Engineer: How does an antibody grip a surface where acidic and basic side chains flank small, uncharged ones? It has to pack closely without putting like charges together. The target is a serine protease from Roseobacteraceae.

Target sequence: MLNGLRAEAGLAPLSASSALEKAARRHARDMARRGFFAHSGSDGSDVMDRARRAGYRPCQIAENIAKGQRSVEEVVADWMTSPGHRRNMLNDGVRDYGMVRGDGNVWVLVLGRDGC

Starting antibody Fv: VH: EVQLQESGPSLVKPSQTLSLTCSVTGDSFPVDEFSWIRKFPGNKLEYMGYILDDGDTGYHPSLKSRISITRDTSKNQYYLQLNSVTTEDTATYYCASHSEPVWGAGTTVTVSS VL: DIVLTQSPATLSVTPGDSVSLSCRASQSIGKFLHWYQQKSHESPRLLIKYAYLRVSGIPSRFSGSGSGTDFTLSINSVETEDFGMYFCQQAKTDISTFGGGTKLEIK

Analyst: Numbering is sequential along each chain. Antibody residues are marked heavy or light, and all others are the target's. The light chain covers the helix bearing Glu73, Glu74 and Asp78, while the heavy chain reaches Phe37, Gly84 and Arg87. Every structure and effect on binding here is computed, not measured.

Engineer: The first step pairs heavy L52K with light L53I. The original leucines rest against Gly84 and Glu74, respectively. What happens?

Analyst: The pair is predicted to diminish binding sharply, and no reliable pose emerges. Lysine may be repelled by nearby Arg87, though the branched isoleucine could also fit badly.

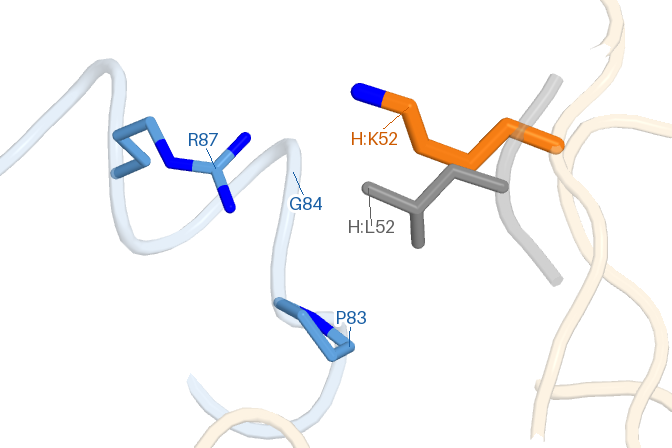
Heavy L52K near Pro83, Gly84 and Arg87, with the old side chain gray, the new one orange and target residues blue. These views use one predicted model apiece and draw its polar contacts as dashes; the text counts only contacts that most of the models share.

Engineer: What about heavy V31I with light A91W? Heavy Val31 packs against Phe37, His39 and Ile65. Light Ala91 meets Thr81, and its backbone hydrogen-bonds to Arg86.

Analyst: The predicted effect is negative. Heavy Ile31 keeps only Phe37. Light Trp91 preserves alanine's contacts, but light Phe32 loses Thr81. Either enlargement may crowd a close fit.

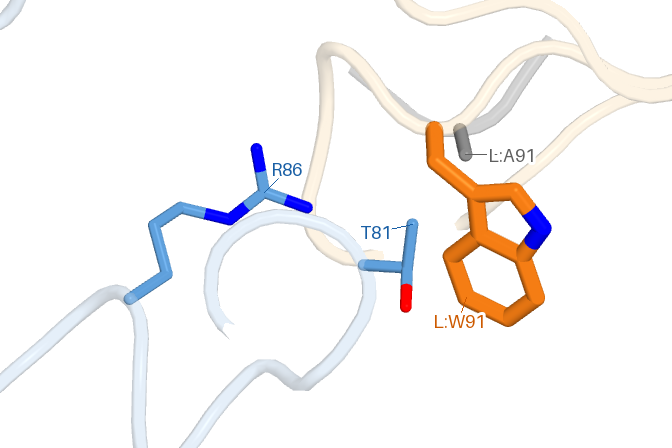
Light A91W with Thr81 and Arg86.

Engineer: Next come light F32W and S56G. Light Phe32 lies against Leu5, Met80 and Thr81, while light Ser56 grazes Arg70.

Analyst: This is a poorer predicted binder. The tryptophan trades Thr81 for Ala77, and the glycine only brushes Arg70 and Glu74. The larger ring may sit differently on this hydrophobic patch, or glycine may loosen the loop.

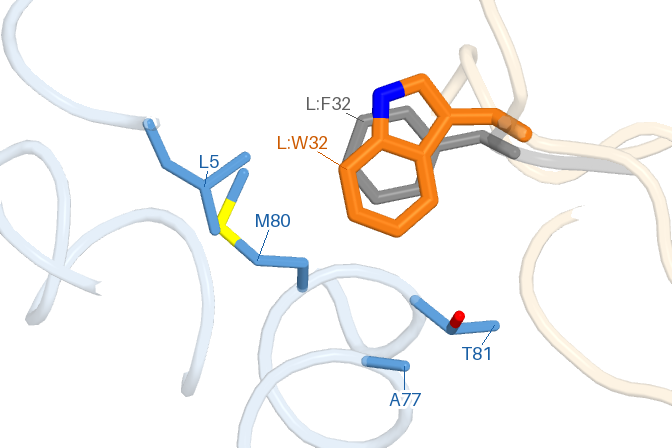
Light F32W with Leu5, Ala77, Met80 and Thr81.

Engineer: And heavy V31T with light R54N? That valine touches Phe37, His39 and Ile65, and light Arg54 makes a backbone hydrogen bond to Arg70.

Analyst: Together they are expected to hurt. Heavy Thr31 retains only His39, and light Asn54 has no lasting contact. Threonine resembles valine in shape, but its hydroxyl probably suits the nonpolar Phe37 and Ile65 less well.

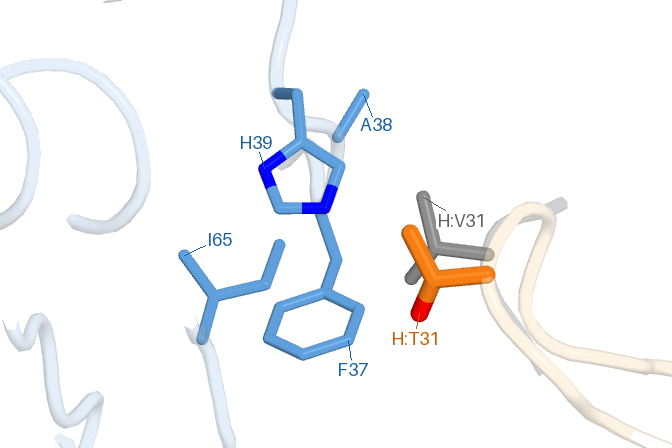
Heavy V31T with Phe37, Ala38, His39 and Ile65.

Engineer: Suppose light F32W, replacing the ring on Leu5, Met80 and Thr81, comes with light Y52H. That tyrosine both packs against Glu73 and hydrogen-bonds to it.

Analyst: The combination is predicted to be strongly deleterious. Tryptophan again exchanges Thr81 for Ala77, while histidine keeps the hydrogen bond but loses the packing. The drop exceeds that of the other tryptophan variant, hinting that tyrosine's larger ring matters.

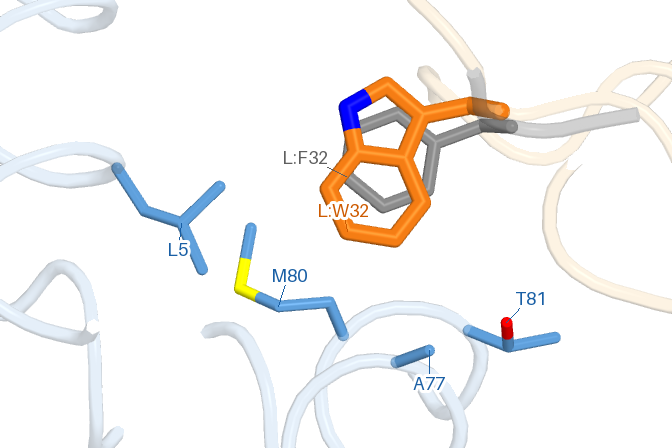
Light F32W beside Leu5, Ala77, Met80 and Thr81.

Engineer: How does light V55W fare alone? The valine only skims Arg70.

Analyst: It is a much poorer predicted binder. Tryptophan makes just a glancing contact with Glu74, so the contacts don't explain the loss. Its bulk might disturb the antibody's own packing.

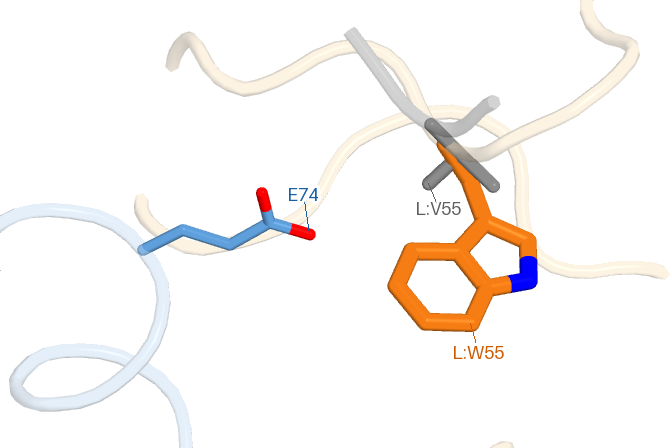
Light V55W with Glu74.

Engineer: Now take heavy E33D and L52I. Heavy Glu33 hydrogen-bonds to Ser82 and the Gly84 backbone, and heavy Leu52 sits on Gly84.

Analyst: This step is predicted to be neutral, so the parent sequence is still the starting one. The shorter acid keeps the hydrogen bonds, and both new residues touch Pro83, but heavy Phe29 loses Phe37. Conserving the chemistry appears to be tolerated here.

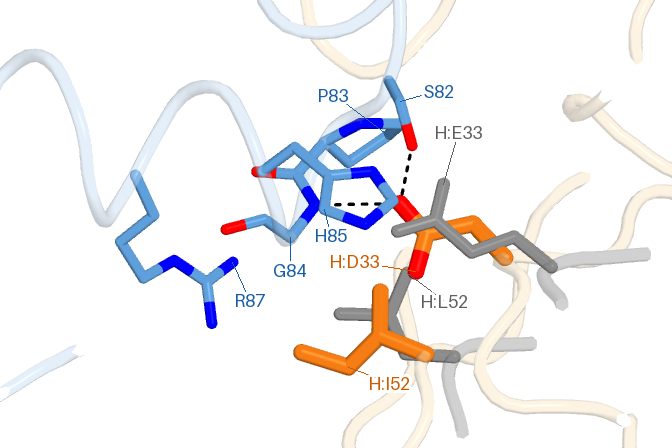
Heavy E33D and L52I with Ser82, Pro83, Gly84, His85 and Arg87.

Engineer: What of heavy L52R with light Y50S? The leucine contacts Gly84, and light Tyr50 spans Met1, Glu73 and Ala77.

Analyst: These are expected to hurt badly, and the complex has no dependable pose. A positive charge again lands near Arg87, while serine removes a broad aromatic surface. Either could be responsible.

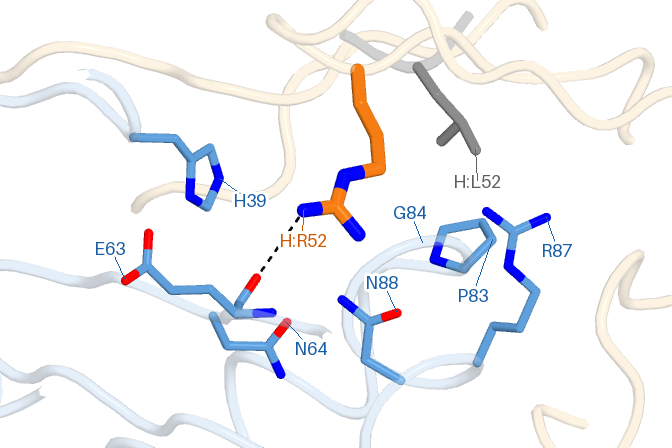
Heavy L52R with His39, Glu63, Asn64, Pro83, Gly84, Arg87 and Asn88.

Engineer: Another step combines heavy L52I and D53Y. The leucine packs on Gly84, and the aspartate scarcely reaches His39.

Analyst: The pair is predicted to boost binding and enters the parent sequence. Isoleucine stays on Gly84, and heavy Pro30 gains Ala38, but the tyrosine has no stable contact. Shedding a little-used charge might help, though the contacts give no clear explanation.

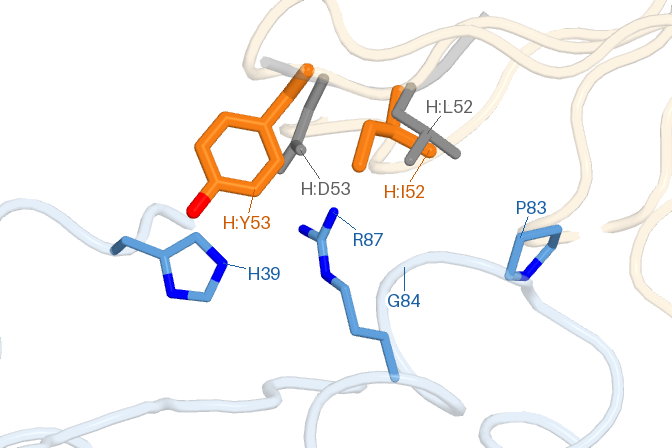
Heavy L52I and D53Y with His39, Pro83, Gly84 and Arg87.

Engineer: And light L53H with K92Y? Light Leu53 leans on Glu74, and the backbone of light Lys92 hydrogen-bonds to Arg86.

Analyst: The predicted effect is strongly negative, with no trustworthy pose. Histidine may pack less well than leucine, or losing lysine's charge near Glu8 may matter.

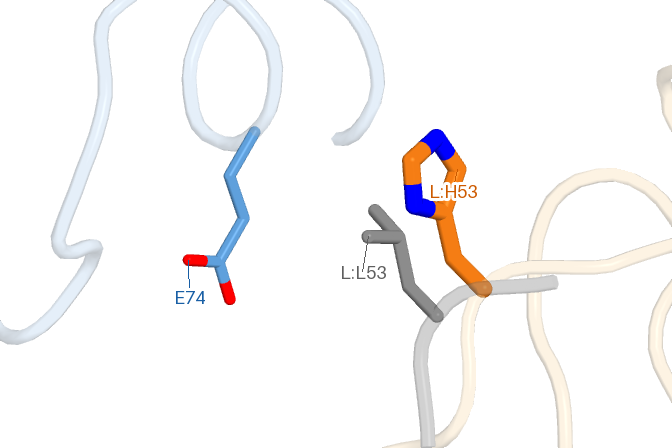
Light L53H with Glu74.

Engineer: Then there is light D94Y by itself. The aspartate touches Pro83 and forms a salt bridge with Arg86.

Analyst: It is predicted to be beneficial and is carried forward. Tyrosine packs against both Pro83 and Arg86. Light His34 gains a hydrogen bond to Thr81, and light Lys92 a salt bridge with Glu8, although light Phe32 loses Thr81. A ring lying against proline and arginine plausibly outweighs an ion pair that must compete with water.

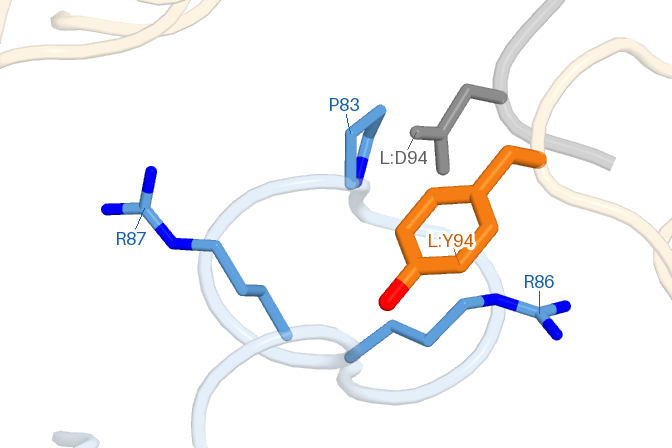
Light D94Y with Pro83, Arg86 and Arg87.

Engineer: What follows from light Y52R and Y94L? The first tyrosine packs and hydrogen-bonds at Glu73, and the second covers Pro83 and Arg86.

Analyst: They are predicted to diminish binding. Leucine keeps both neighbours, but arginine makes no steady contact despite Glu73's opposite charge, and light Tyr50 loses Met1. Charge alone seems not to replace a well-placed ring, though leucine may share the cost.

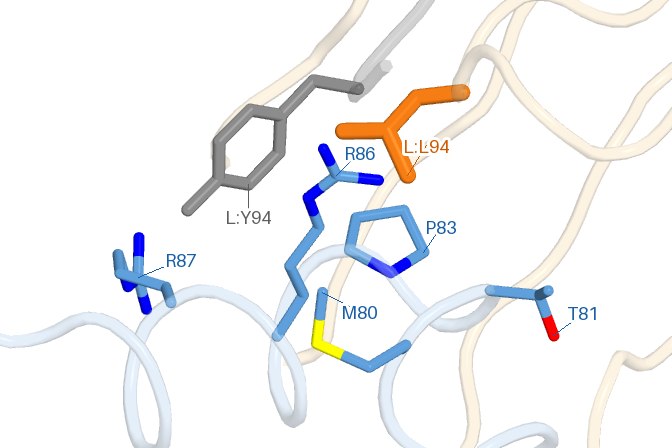
Light Y94L with Met80, Thr81, Pro83, Arg86 and Arg87.

Engineer: Consider heavy I52L with light Y50M. In the parent sequence, the isoleucine contacts Pro83 and Gly84, and the tyrosine contacts Met1, Glu73 and Ala77.

Analyst: The result is a far poorer predicted binder. Leucine keeps isoleucine's contacts, whereas methionine holds only Ala77, and the links to Arg70 and Glu8 disappear. Losing the ring is the likelier cause, consistent with the serine variant, although neither step isolates it.

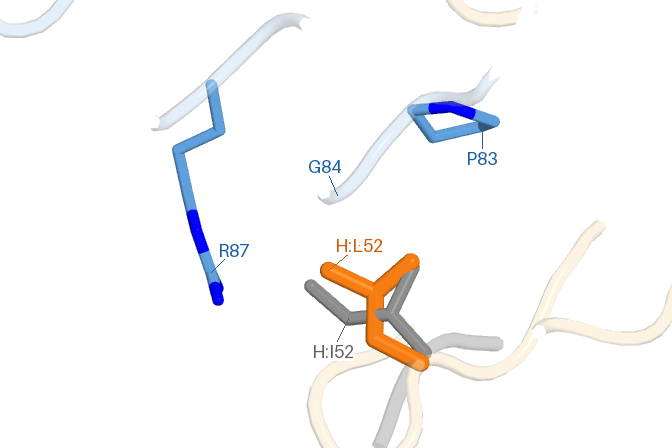
Heavy I52L with Pro83, Gly84 and Arg87.

Engineer: What does heavy Y50F do? This tyrosine rests on Pro83.

Analyst: Predicted binding is essentially unchanged, and the parent sequence keeps tyrosine. Phenylalanine also packs on Pro83, suggesting that the hydroxyl is dispensable.

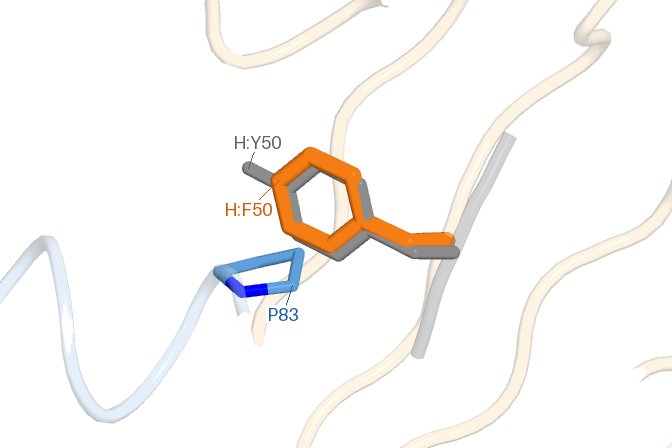
Heavy Y50F with Pro83.

Engineer: And heavy I52T with S99R? The isoleucine lies on Pro83 and Gly84, while the serine has no consistent target contact.

Analyst: This step is expected to help, and both substitutions are kept. Threonine preserves the packing, heavy Val31 regains Phe37 and Ile65, and heavy Glu33 reaches His85. A smaller side chain may let the heavy chain settle closer. The arginine makes no steady contact, but an indirect contribution remains possible.

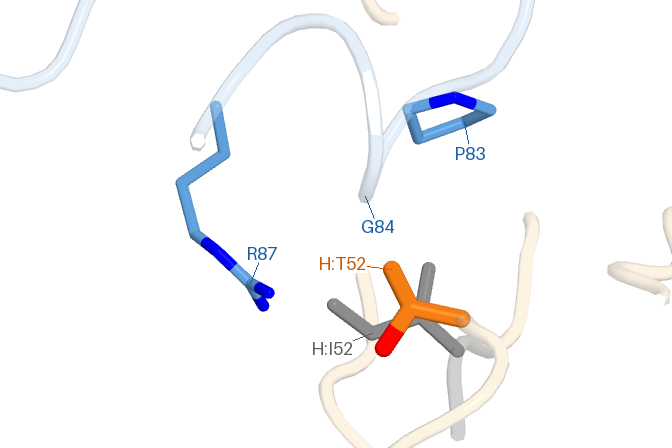
Heavy I52T with Pro83, Gly84 and Arg87.

Engineer: Which design comes out best overall?

Analyst: The one carrying heavy L52T, D53Y and S99R with light D94Y, a far better predicted binder than the start.

Final sequence: VH: EVQLQESGPSLVKPSQTLSLTCSVTGDSFPVDEFSWIRKFPGNKLEYMGYITYDGDTGYHPSLKSRISITRDTSKNQYYLQLNSVTTEDTATYYCASHREPVWGAGTTVTVSS VL: DIVLTQSPATLSVTPGDSVSLSCRASQSIGKFLHWYQQKSHESPRLLIKYAYLRVSGIPSRFSGSGSGTDFTLSINSVETEDFGMYFCQQAKTYISTFGGGTKLEIK

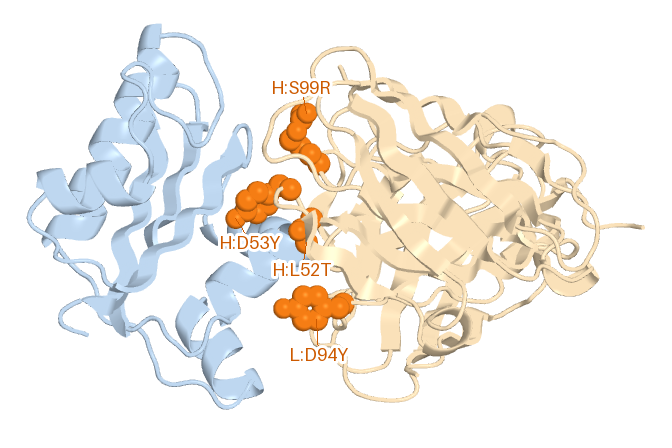
The whole final complex, with the target pale blue, the binder pale orange and side chains that differ from the start as orange spheres.

Engineer: So what does this target want from a binder?

Analyst: The predictions favor aromatic packing bordered by matched charges. Light Phe32 covers Leu5, Ala77, Met80 and Thr81, and light Tyr50 and Tyr52 lie against Glu73. Light Tyr94 is preferred to aspartate over Pro83 and Arg86, while either tyrosine or phenylalanine serves at heavy 50. In the confidently modelled final complex, heavy Tyr53 also packs on Gly84 and His85 and hydrogen-bonds to Asn88.

Among the charges, light Lys49 pairs with Glu74 and Asp78, light Lys31 with Glu73, light Lys92 with Glu8, and heavy Asp54 and Asp56 with Arg87. An acid at heavy 33 bonds to Ser82 and the Gly84 backbone. Compact, uncharged side chains appear to fit best elsewhere: valine at heavy 31, threonine or isoleucine at heavy 52, and leucine at light 53.

The predictions disfavor tryptophan at light 55. Less certainly, because those substitutions come in pairs, they also argue against tryptophan at light 32 or 91, a positive charge at heavy 52, and giving up the tyrosines at light 50 and 52.